Target, an Hpt domain-containing protein from Arthrobacter: MIDYAIESLPLYSPGTLKDLERELENPEACNAFVQISIGMWDQRFYRLSRAAEDRDERLLMDVILSIESSSRMLGLLQLAALAGVLKTRLKHQDLDGVVGLLPSLEQCGTRSMRELQAAYPA

Starting antibody Fv, numbered sequentially along each chain: VH: EVQLVQSGAEVKKPGASVKVSCKASGYTFTKNFMHWVRQAPGQGLEWIGYIVPLLGDTTYRRKFQGRVTMTADTSTSTVYMELSSLRSEDTAVYYCARGMLGIGLPGVFDYWGQGTLVTVSS VL: DVQVTQSPSSLSASVGDRVTITCRSSQSLLYSNGNNYLSWYLHKPGKAPQLLIYEASTRASGVPDRFSGSGSGTDFTLTISSLQPEDFATYYCQQNRYGPVTFGQGTKVEIK

Predicted starting complex, target first:
Amino acid sequence: MIDYAIESLPLYSPGTLKDLERELENPEACNAFVQISIGMWDQRFYRLSRAAEDRDERLLMDVILSIESSSRMLGLLQLAALAGVLKTRLKHQDLDGVVGLLPSLEQCGTRSMRELQAAYPA
Amino acid sequence: EVQLVQSGAEVKKPGASVKVSCKASGYTFTKNFMHWVRQAPGQGLEWIGYIVPLLGDTTYRRKFQGRVTMTADTSTSTVYMELSSLRSEDTAVYYCARGMLGIGLPGVFDYWGQGTLVTVSS
Amino acid sequence: DVQVTQSPSSLSASVGDRVTITCRSSQSLLYSNGNNYLSWYLHKPGKAPQLLIYEASTRASGVPDRFSGSGSGTDFTLTISSLQPEDFATYYCQQNRYGPVTFGQGTKVEIK
Repeated sequence: MIDYAIESLPLYSPGTLKDLERELENPEACNAFVQISIGMWDQRFYRLSRAAEDRDERLLMDVILSIESSSRMLGLLQLAALAGVLKTRLKHQDLDGVVGLLPSLEQCGTRSMRELQAAYPA
Repeated sequence: EVQLVQSGAEVKKPGASVKVSCKASGYTFTKNFMHWVRQAPGQGLEWIGYIVPLLGDTTYRRKFQGRVTMTADTSTSTVYMELSSLRSEDTAVYYCARGMLGIGLPGVFDYWGQGTLVTVSS
Repeated sequence: DVQVTQSPSSLSASVGDRVTITCRSSQSLLYSNGNNYLSWYLHKPGKAPQLLIYEASTRASGVPDRFSGSGSGTDFTLTISSLQPEDFATYYCQQNRYGPVTFGQGTKVEIK
């Protein structure tokens, strides 16, 4: 049910970044922000998976919150929503449920960054 | 054309600090990660860490944590690496290296500075 | 830390020879996106390192066709199809799937 609702969201919605481009009046600044965000994904997911493996719940929550907020800023609606699910499970002390979603989060994040890179070529 | 130009050779005593600069040109400085790599005499390449100039974020290899500080000045397109509490084994050529753009590519170094020899002798 | 180990440590070869260098990783470098996070660099005395290959098999801009990379997962190969005098150098493999970034110990290629 929850996964079904998340899958109906777009991977990438351009509105948020279009608004940021307008506010900055500098397309290079927006492109730089996007390129940095794409480049950081692998490290963020690696840190998340390490925190889960170590059962470090505090670090795990910190990384989940970071993924959720940056995804919203980028218009990555599926990734943000899936990170929200992980956040909720961790708040309910369901660490096994968080670990079980890590493959789905990795796949969602990789697909989301591909969509974002297509919209903002290097 | 992309260029990374480093500051000149340094001779230091044990216990001192050194600060090496790397001035970038020919690209948008804030789009890329910047890494530091060193090579001691007769040794291979050793990664020290990186800075994200847009954000100021850093990641250091554990053996250097507490002794290395990386900073960036976006107004001059320059990164700095300061290494403190120098020992004779810190004698090396220090390189800055630019990370590529793209998914998984910030850890791939497409352009390198000319190197800065730091000699630590008693 | 993920170790990458090169073989051989050094070799001597003649101009025109086919040269093969291997790199073995202690962990798989194949990521969920289908890419291998393995690169090859050339390093000549007195010069900065130069990127040759990234993502195991993609040749960097300006690198001659005689250089090729292959392999996936834990085992990778750099091939120089016809060694030239300017190919005298030390070659390094590098992984960037796992922090910290790590390099192989290097392979010194000497021209007879």

All structures and binding effects here were computed, not measured, and may be mistaken.

## Mutant 1

Valine in place of heavy-chain Leu55, with leucine in place of light-chain Asn33, left predicted affinity about the same. The shorter valine lost contact with target Ile36, while the leucine packed against target Thr110 and Arg114, where asparagine had only grazed Thr110. Loss and gain may have cancelled, and the starting design remained the incumbent.

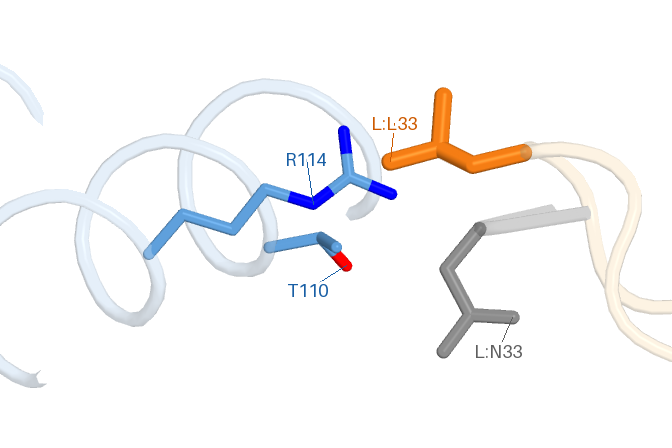
Leucine in place of light-chain Asn33 near target Thr110 and Arg114, with the old side chain gray, the new one orange and target residues blue. The close-ups each come from a single predicted structure, whose polar contacts are dashed; only those that persist from model to model count as bonds in the text.

## Mutant 2

Arginine in place of heavy-chain Thr28, leucine in place of heavy-chain Phe33 and valine in place of light-chain Gly99 were predicted to destabilize the complex greatly. No reliable binding arrangement emerged. The phenylalanine had rested on target Ile36 and Met40, whereas the other two residues hardly reached the target. Losing the ring was a plausible cause, though it was not tested alone.

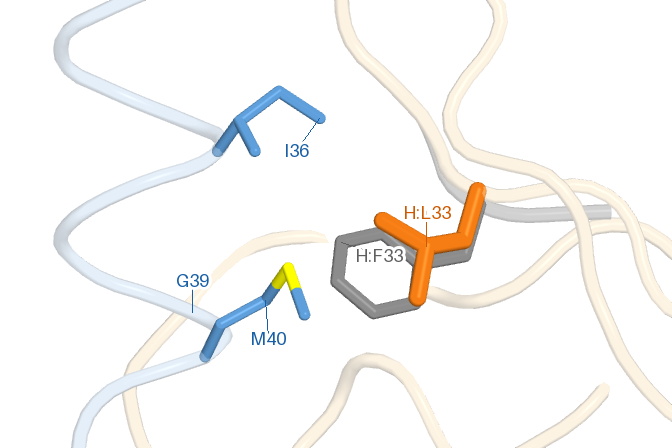
Leucine in place of heavy-chain Phe33, with target Ile36, Gly39 and Met40.

## Mutant 3

With histidine in place of heavy-chain Lys31 and phenylalanine in place of heavy-chain Val52, predicted affinity was far lower. The lysine had hydrogen-bonded to target Asn31 and touched Ala32, and the valine had sat against target Ile36. The mutant could not be placed confidently, so a lost bond or crowding by the larger ring remained conjecture.

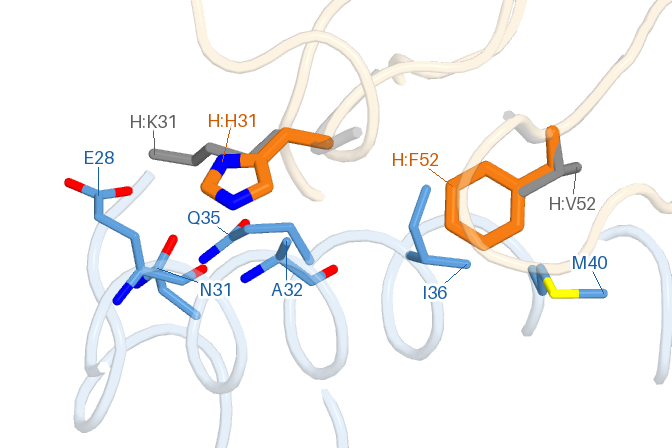
Histidine and phenylalanine in place of heavy-chain Lys31 and Val52, overlaid on the incumbent's pose near target Asn31, Ala32 and Ile36.

## Mutant 4

Tyrosine in place of heavy-chain Leu55 sharply lowered predicted affinity. The leucine had leaned on target Ile36, and with tyrosine the binding geometry became uncertain. Since valine had given up that contact in mutant 1 without an overall penalty, the trouble probably lay in accommodating a bulky, hydroxyl-bearing ring.

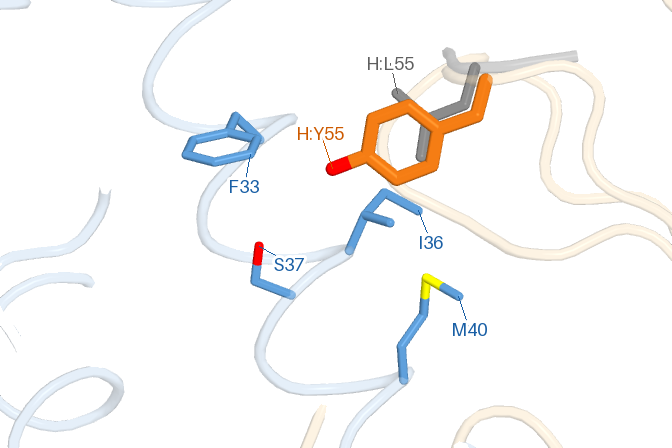
Tyrosine in place of heavy-chain Leu55, beside target Phe33, Ile36, Ser37 and Met40.

## Mutant 5

Phenylalanine in place of light-chain Tyr31 made little difference to predicted affinity and was not kept. Removing the hydroxyl eliminated hydrogen bonds to target Asp42 and Glu106, and the ring stayed against only Glu106. Those bonds apparently added little, perhaps because water could satisfy the same groups.

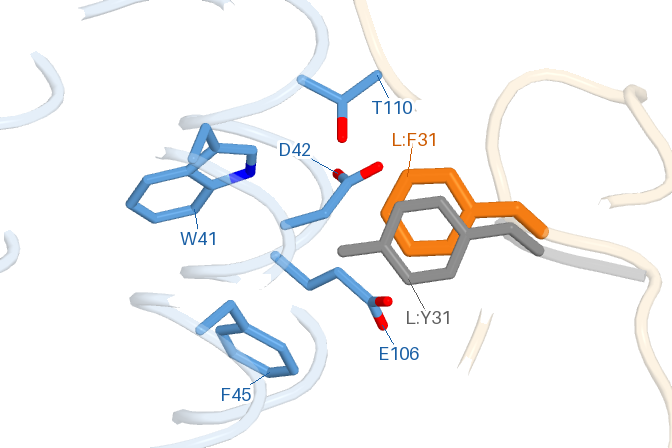
Phenylalanine in place of light-chain Tyr31, with target Trp41, Asp42 and Glu106.

## Mutant 6

Histidine in place of heavy-chain Ile103 was predicted to destabilize the complex severely. Isoleucine had nestled among target Ile38, Met113 and Arg114, but histidine merely brushed target Asp42, and the antibody shifted. Heavy-chain Pro106 left target Gly39, and light-chain Tyr31 lost its bond to target Asp42. A new salt bridge from heavy-chain Lys31 to target Glu28 did not compensate. The largely nonpolar site seemed ill suited to a polar ring.

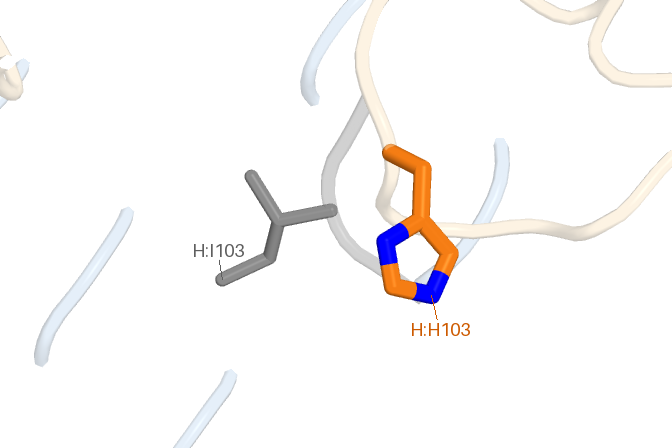
Histidine in place of heavy-chain Ile103, with the old binder overlaid on the new pose and no target residue near enough to draw.

## Mutant 7

Lysine in place of heavy-chain Pro106 and glutamine in place of light-chain Tyr37 gave higher predicted affinity, making this the incumbent. Proline had simply rested on target Gly39; lysine hydrogen-bonded to that residue's backbone and formed a salt bridge with target Asp42. Glutamine kept neither the tyrosine's packing nor its hydrogen bond with Asp42, which also lost bonds to heavy-chain Gly104 and light-chain Tyr31. A charged partner may have suited this carboxylate better than neutral donors, but neither mutation was isolated.

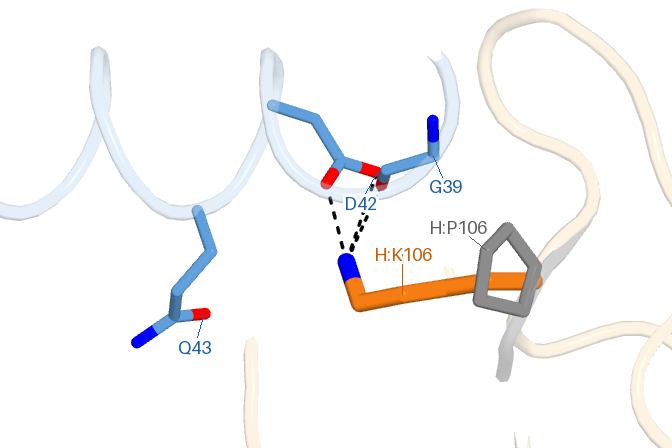
Lysine in place of heavy-chain Pro106, near target Gly39, Asp42 and Gln43.

## Mutant 8

Predicted affinity was much lower with phenylalanine in place of heavy-chain Leu101. Both side chains lay against target Gln35 and Ala122, and the mutant even added packing elsewhere, on target Asn31 and Tyr46. The contacts did not explain the loss.

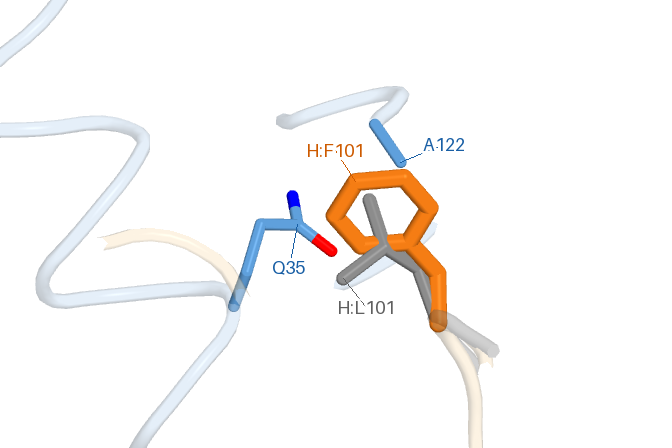
Phenylalanine in place of heavy-chain Leu101, beside target Gln35 and Ala122.

## Mutant 9

Serine in place of heavy-chain Tyr50, valine in place of heavy-chain Ile103 and lysine in place of light-chain Tyr31 were predicted to destabilize the complex substantially. Serine lost glancing contacts with target Met40 and Gln43, and valine held target Met113 but no longer Arg114. The new lysine formed a salt bridge with target Asp42, while heavy-chain Lys106 lost its own, along with its bond to target Gly39. Competition between the lysines and thinner packing could both have contributed.

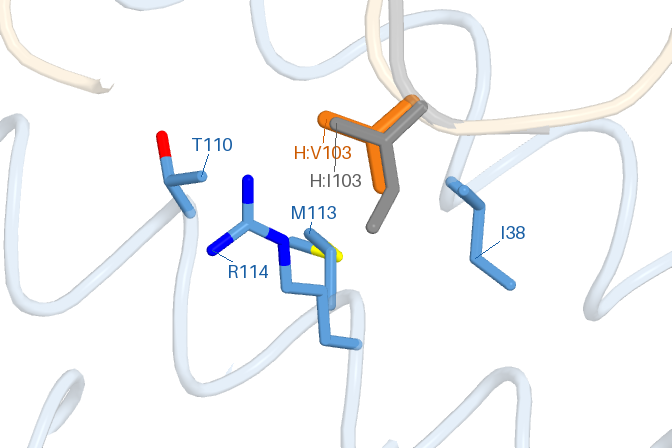
Valine in place of heavy-chain Ile103, with target Ile38, Thr110, Met113 and Arg114.

## Mutant 10

Leucine in place of both heavy-chain Ile103 and Lys106 left predicted affinity far lower. No dependable model of the complex resulted. The isoleucine had contacted target Met113 and Arg114, and the lysine had bonded to target Gly39 and Asp42. A leucine side chain could supply neither polar interaction and may have fitted poorly in the lysine's position.

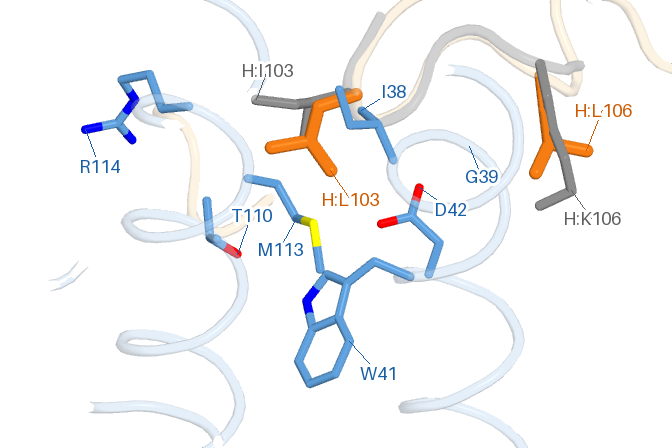
Leucines in place of heavy-chain Ile103 and Lys106, near target Gly39, Asp42, Met113 and Arg114.

## Mutant 11

In the heavy chain, valine in place of Leu54, phenylalanine in place of Leu101 and serine in place of Gly102 greatly lowered predicted affinity. The mutant's placement was unresolved. Previously, the first leucine had covered target Phe33 and Ile36, the second had met target Gln35 and Ala122, and the glycine had skimmed target Ile38, Gly39 and Gln117. The phenylalanine, damaging alone in mutant 8, could have sufficed.

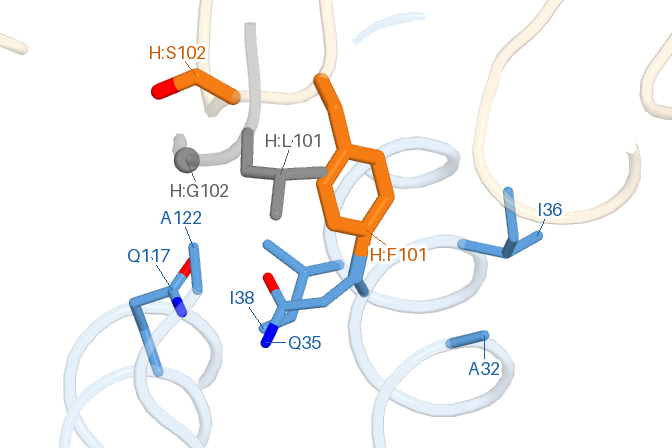
Phenylalanine and serine in place of heavy-chain Leu101 and Gly102, with target Gln35, Ile38, Gln117 and Ala122.

## Mutant 12

Phenylalanine in place of light-chain Tyr31, now made in mutant 7, was predicted to stabilize the complex and was carried forward. The ring kept its contact with target Asp42 and added Trp41. Heavy-chain Lys106 exchanged its hydrogen bond to target Gly39 for one to Gln43 and packed against target Met40 and Gln43. Unlike in mutant 5, the hydroxyl had no bonds to the target left to lose, which may explain the different outcome.

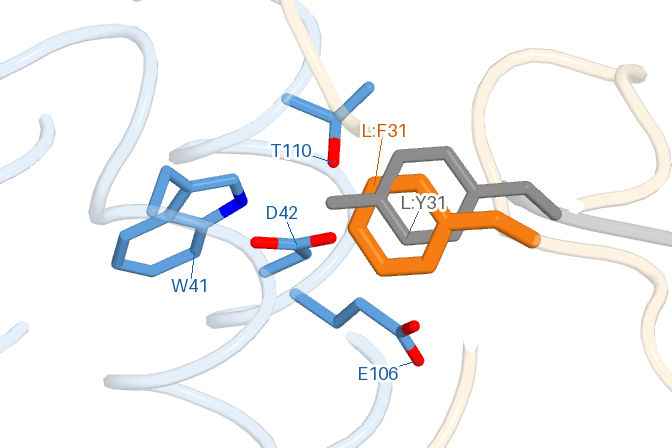
Phenylalanine in place of light-chain Tyr31, beside target Trp41, Asp42, Glu106 and Thr110.

## Mutant 13

Glycine in place of heavy-chain Leu101, with leucine in place of both heavy-chain Ile103 and Lys106, gave much lower predicted affinity. No convincing complex was modelled. The mutations removed a side chain lying against target Gln35 and Ala122, altered the one meeting Met113 and Arg114, and took away the partner of target Asp42 and Gln43. The paired leucines had already fared badly in mutant 10, leaving glycine's share unclear.

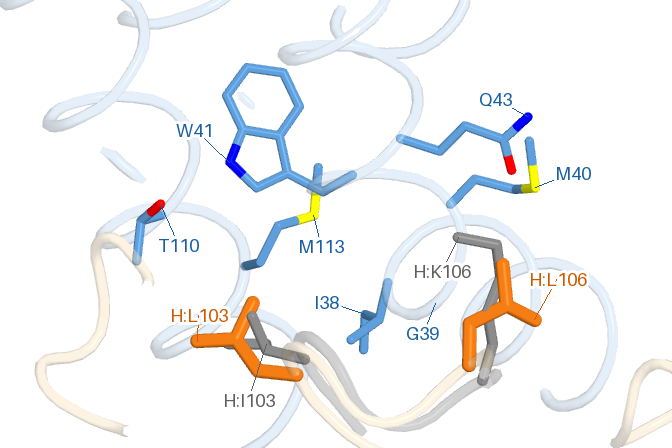
Leucines in place of heavy-chain Ile103 and Lys106, overlaid on the incumbent's pose near target Gly39, Met40, Gln43 and Met113.

## Mutant 14

Leucine in place of heavy-chain Ile103, alanine in place of heavy-chain Lys106 and phenylalanine in place of light-chain Val101 were predicted to stabilize the complex, and all were kept. The leucine retained target Met113 and Arg114, reached Trp41 and hydrogen-bonded through its backbone to target Gln117. Alanine gave up the lysine's bonds to target Asp42 and Gln43 and sat against Gly39.

The phenylalanine, unlike the valine, packed against target Gln43, which traded a bond with heavy-chain Tyr50 for bonds to the backbones of light-chain Asn96 and Arg97. Heavy-chain Lys31 gained a salt bridge to target Glu28, while heavy-chain Leu101 lost its packing. In hindsight, leucine at heavy-chain position 106 was the likelier fault in mutants 10 and 13, although the light-chain mutation clouded that comparison.

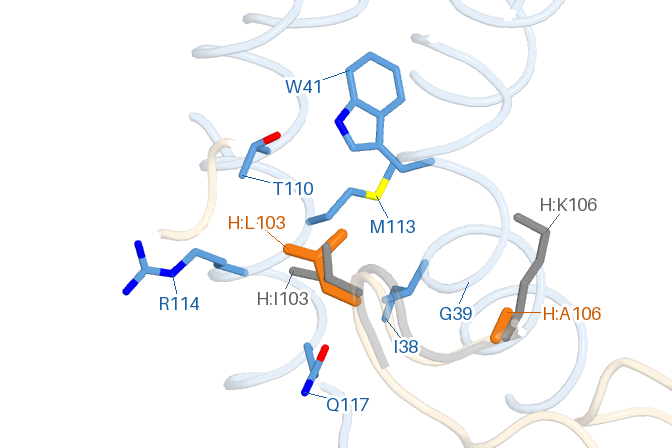
Leucine and alanine in place of heavy-chain Ile103 and Lys106, with target Gly39, Trp41, Met113, Arg114 and Gln117.

## What the predictions favored

Mutant 14, which carried the mutations of mutants 7 and 12, was the best overall, with predicted affinity far higher than at the start: VH: EVQLVQSGAEVKKPGASVKVSCKASGYTFTKNFMHWVRQAPGQGLEWIGYIVPLLGDTTYRRKFQGRVTMTADTSTSTVYMELSSLRSEDTAVYYCARGMLGLGLAGVFDYWGQGTLVTVSS VL: DVQVTQSPSSLSASVGDRVTITCRSSQSLLFSNGNNQLSWYLHKPGKAPQLLIYEASTRASGVPDRFSGSGSGTDFTLTISSLQPEDFATYYCQQNRYGPFTFGQGTKVEIK

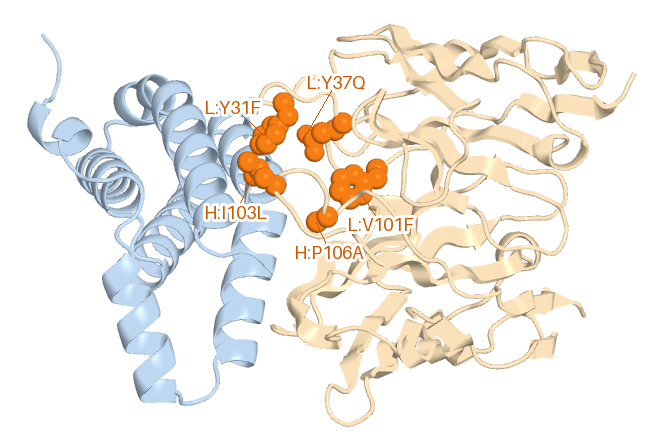
The final complex, with the target pale blue, the binder pale orange and side chains that differ from the start as orange spheres.

The predictions favored nonpolar cover of target Ile36 by heavy-chain Phe33, Val52 and Leu54, flanked by heavy-chain Lys31 bonding to target Glu28 and Asn31. Heavy-chain position 103 did best with leucine or isoleucine against target Met113 and Arg114. Heavy-chain position 106 suited either lysine paired with target Asp42 or, alongside heavy-chain Leu103 and light-chain Phe101, a small alanine against target Gly39.

In the light chain, they favored rings at Phe31 and Phe101 amid polar partners. In the final model, light-chain Gln37 bonded to target Asp42, light-chain Ser32 to target Thr110, light-chain Arg97 to target Glu106, and the light-chain backbone to target Gln43.

They disfavored heavy-chain tyrosine at 55, phenylalanine at 101 and histidine at 103, each tested alone. Less certainly, they argued against leucine at heavy-chain position 106 and against two lysines competing for target Asp42.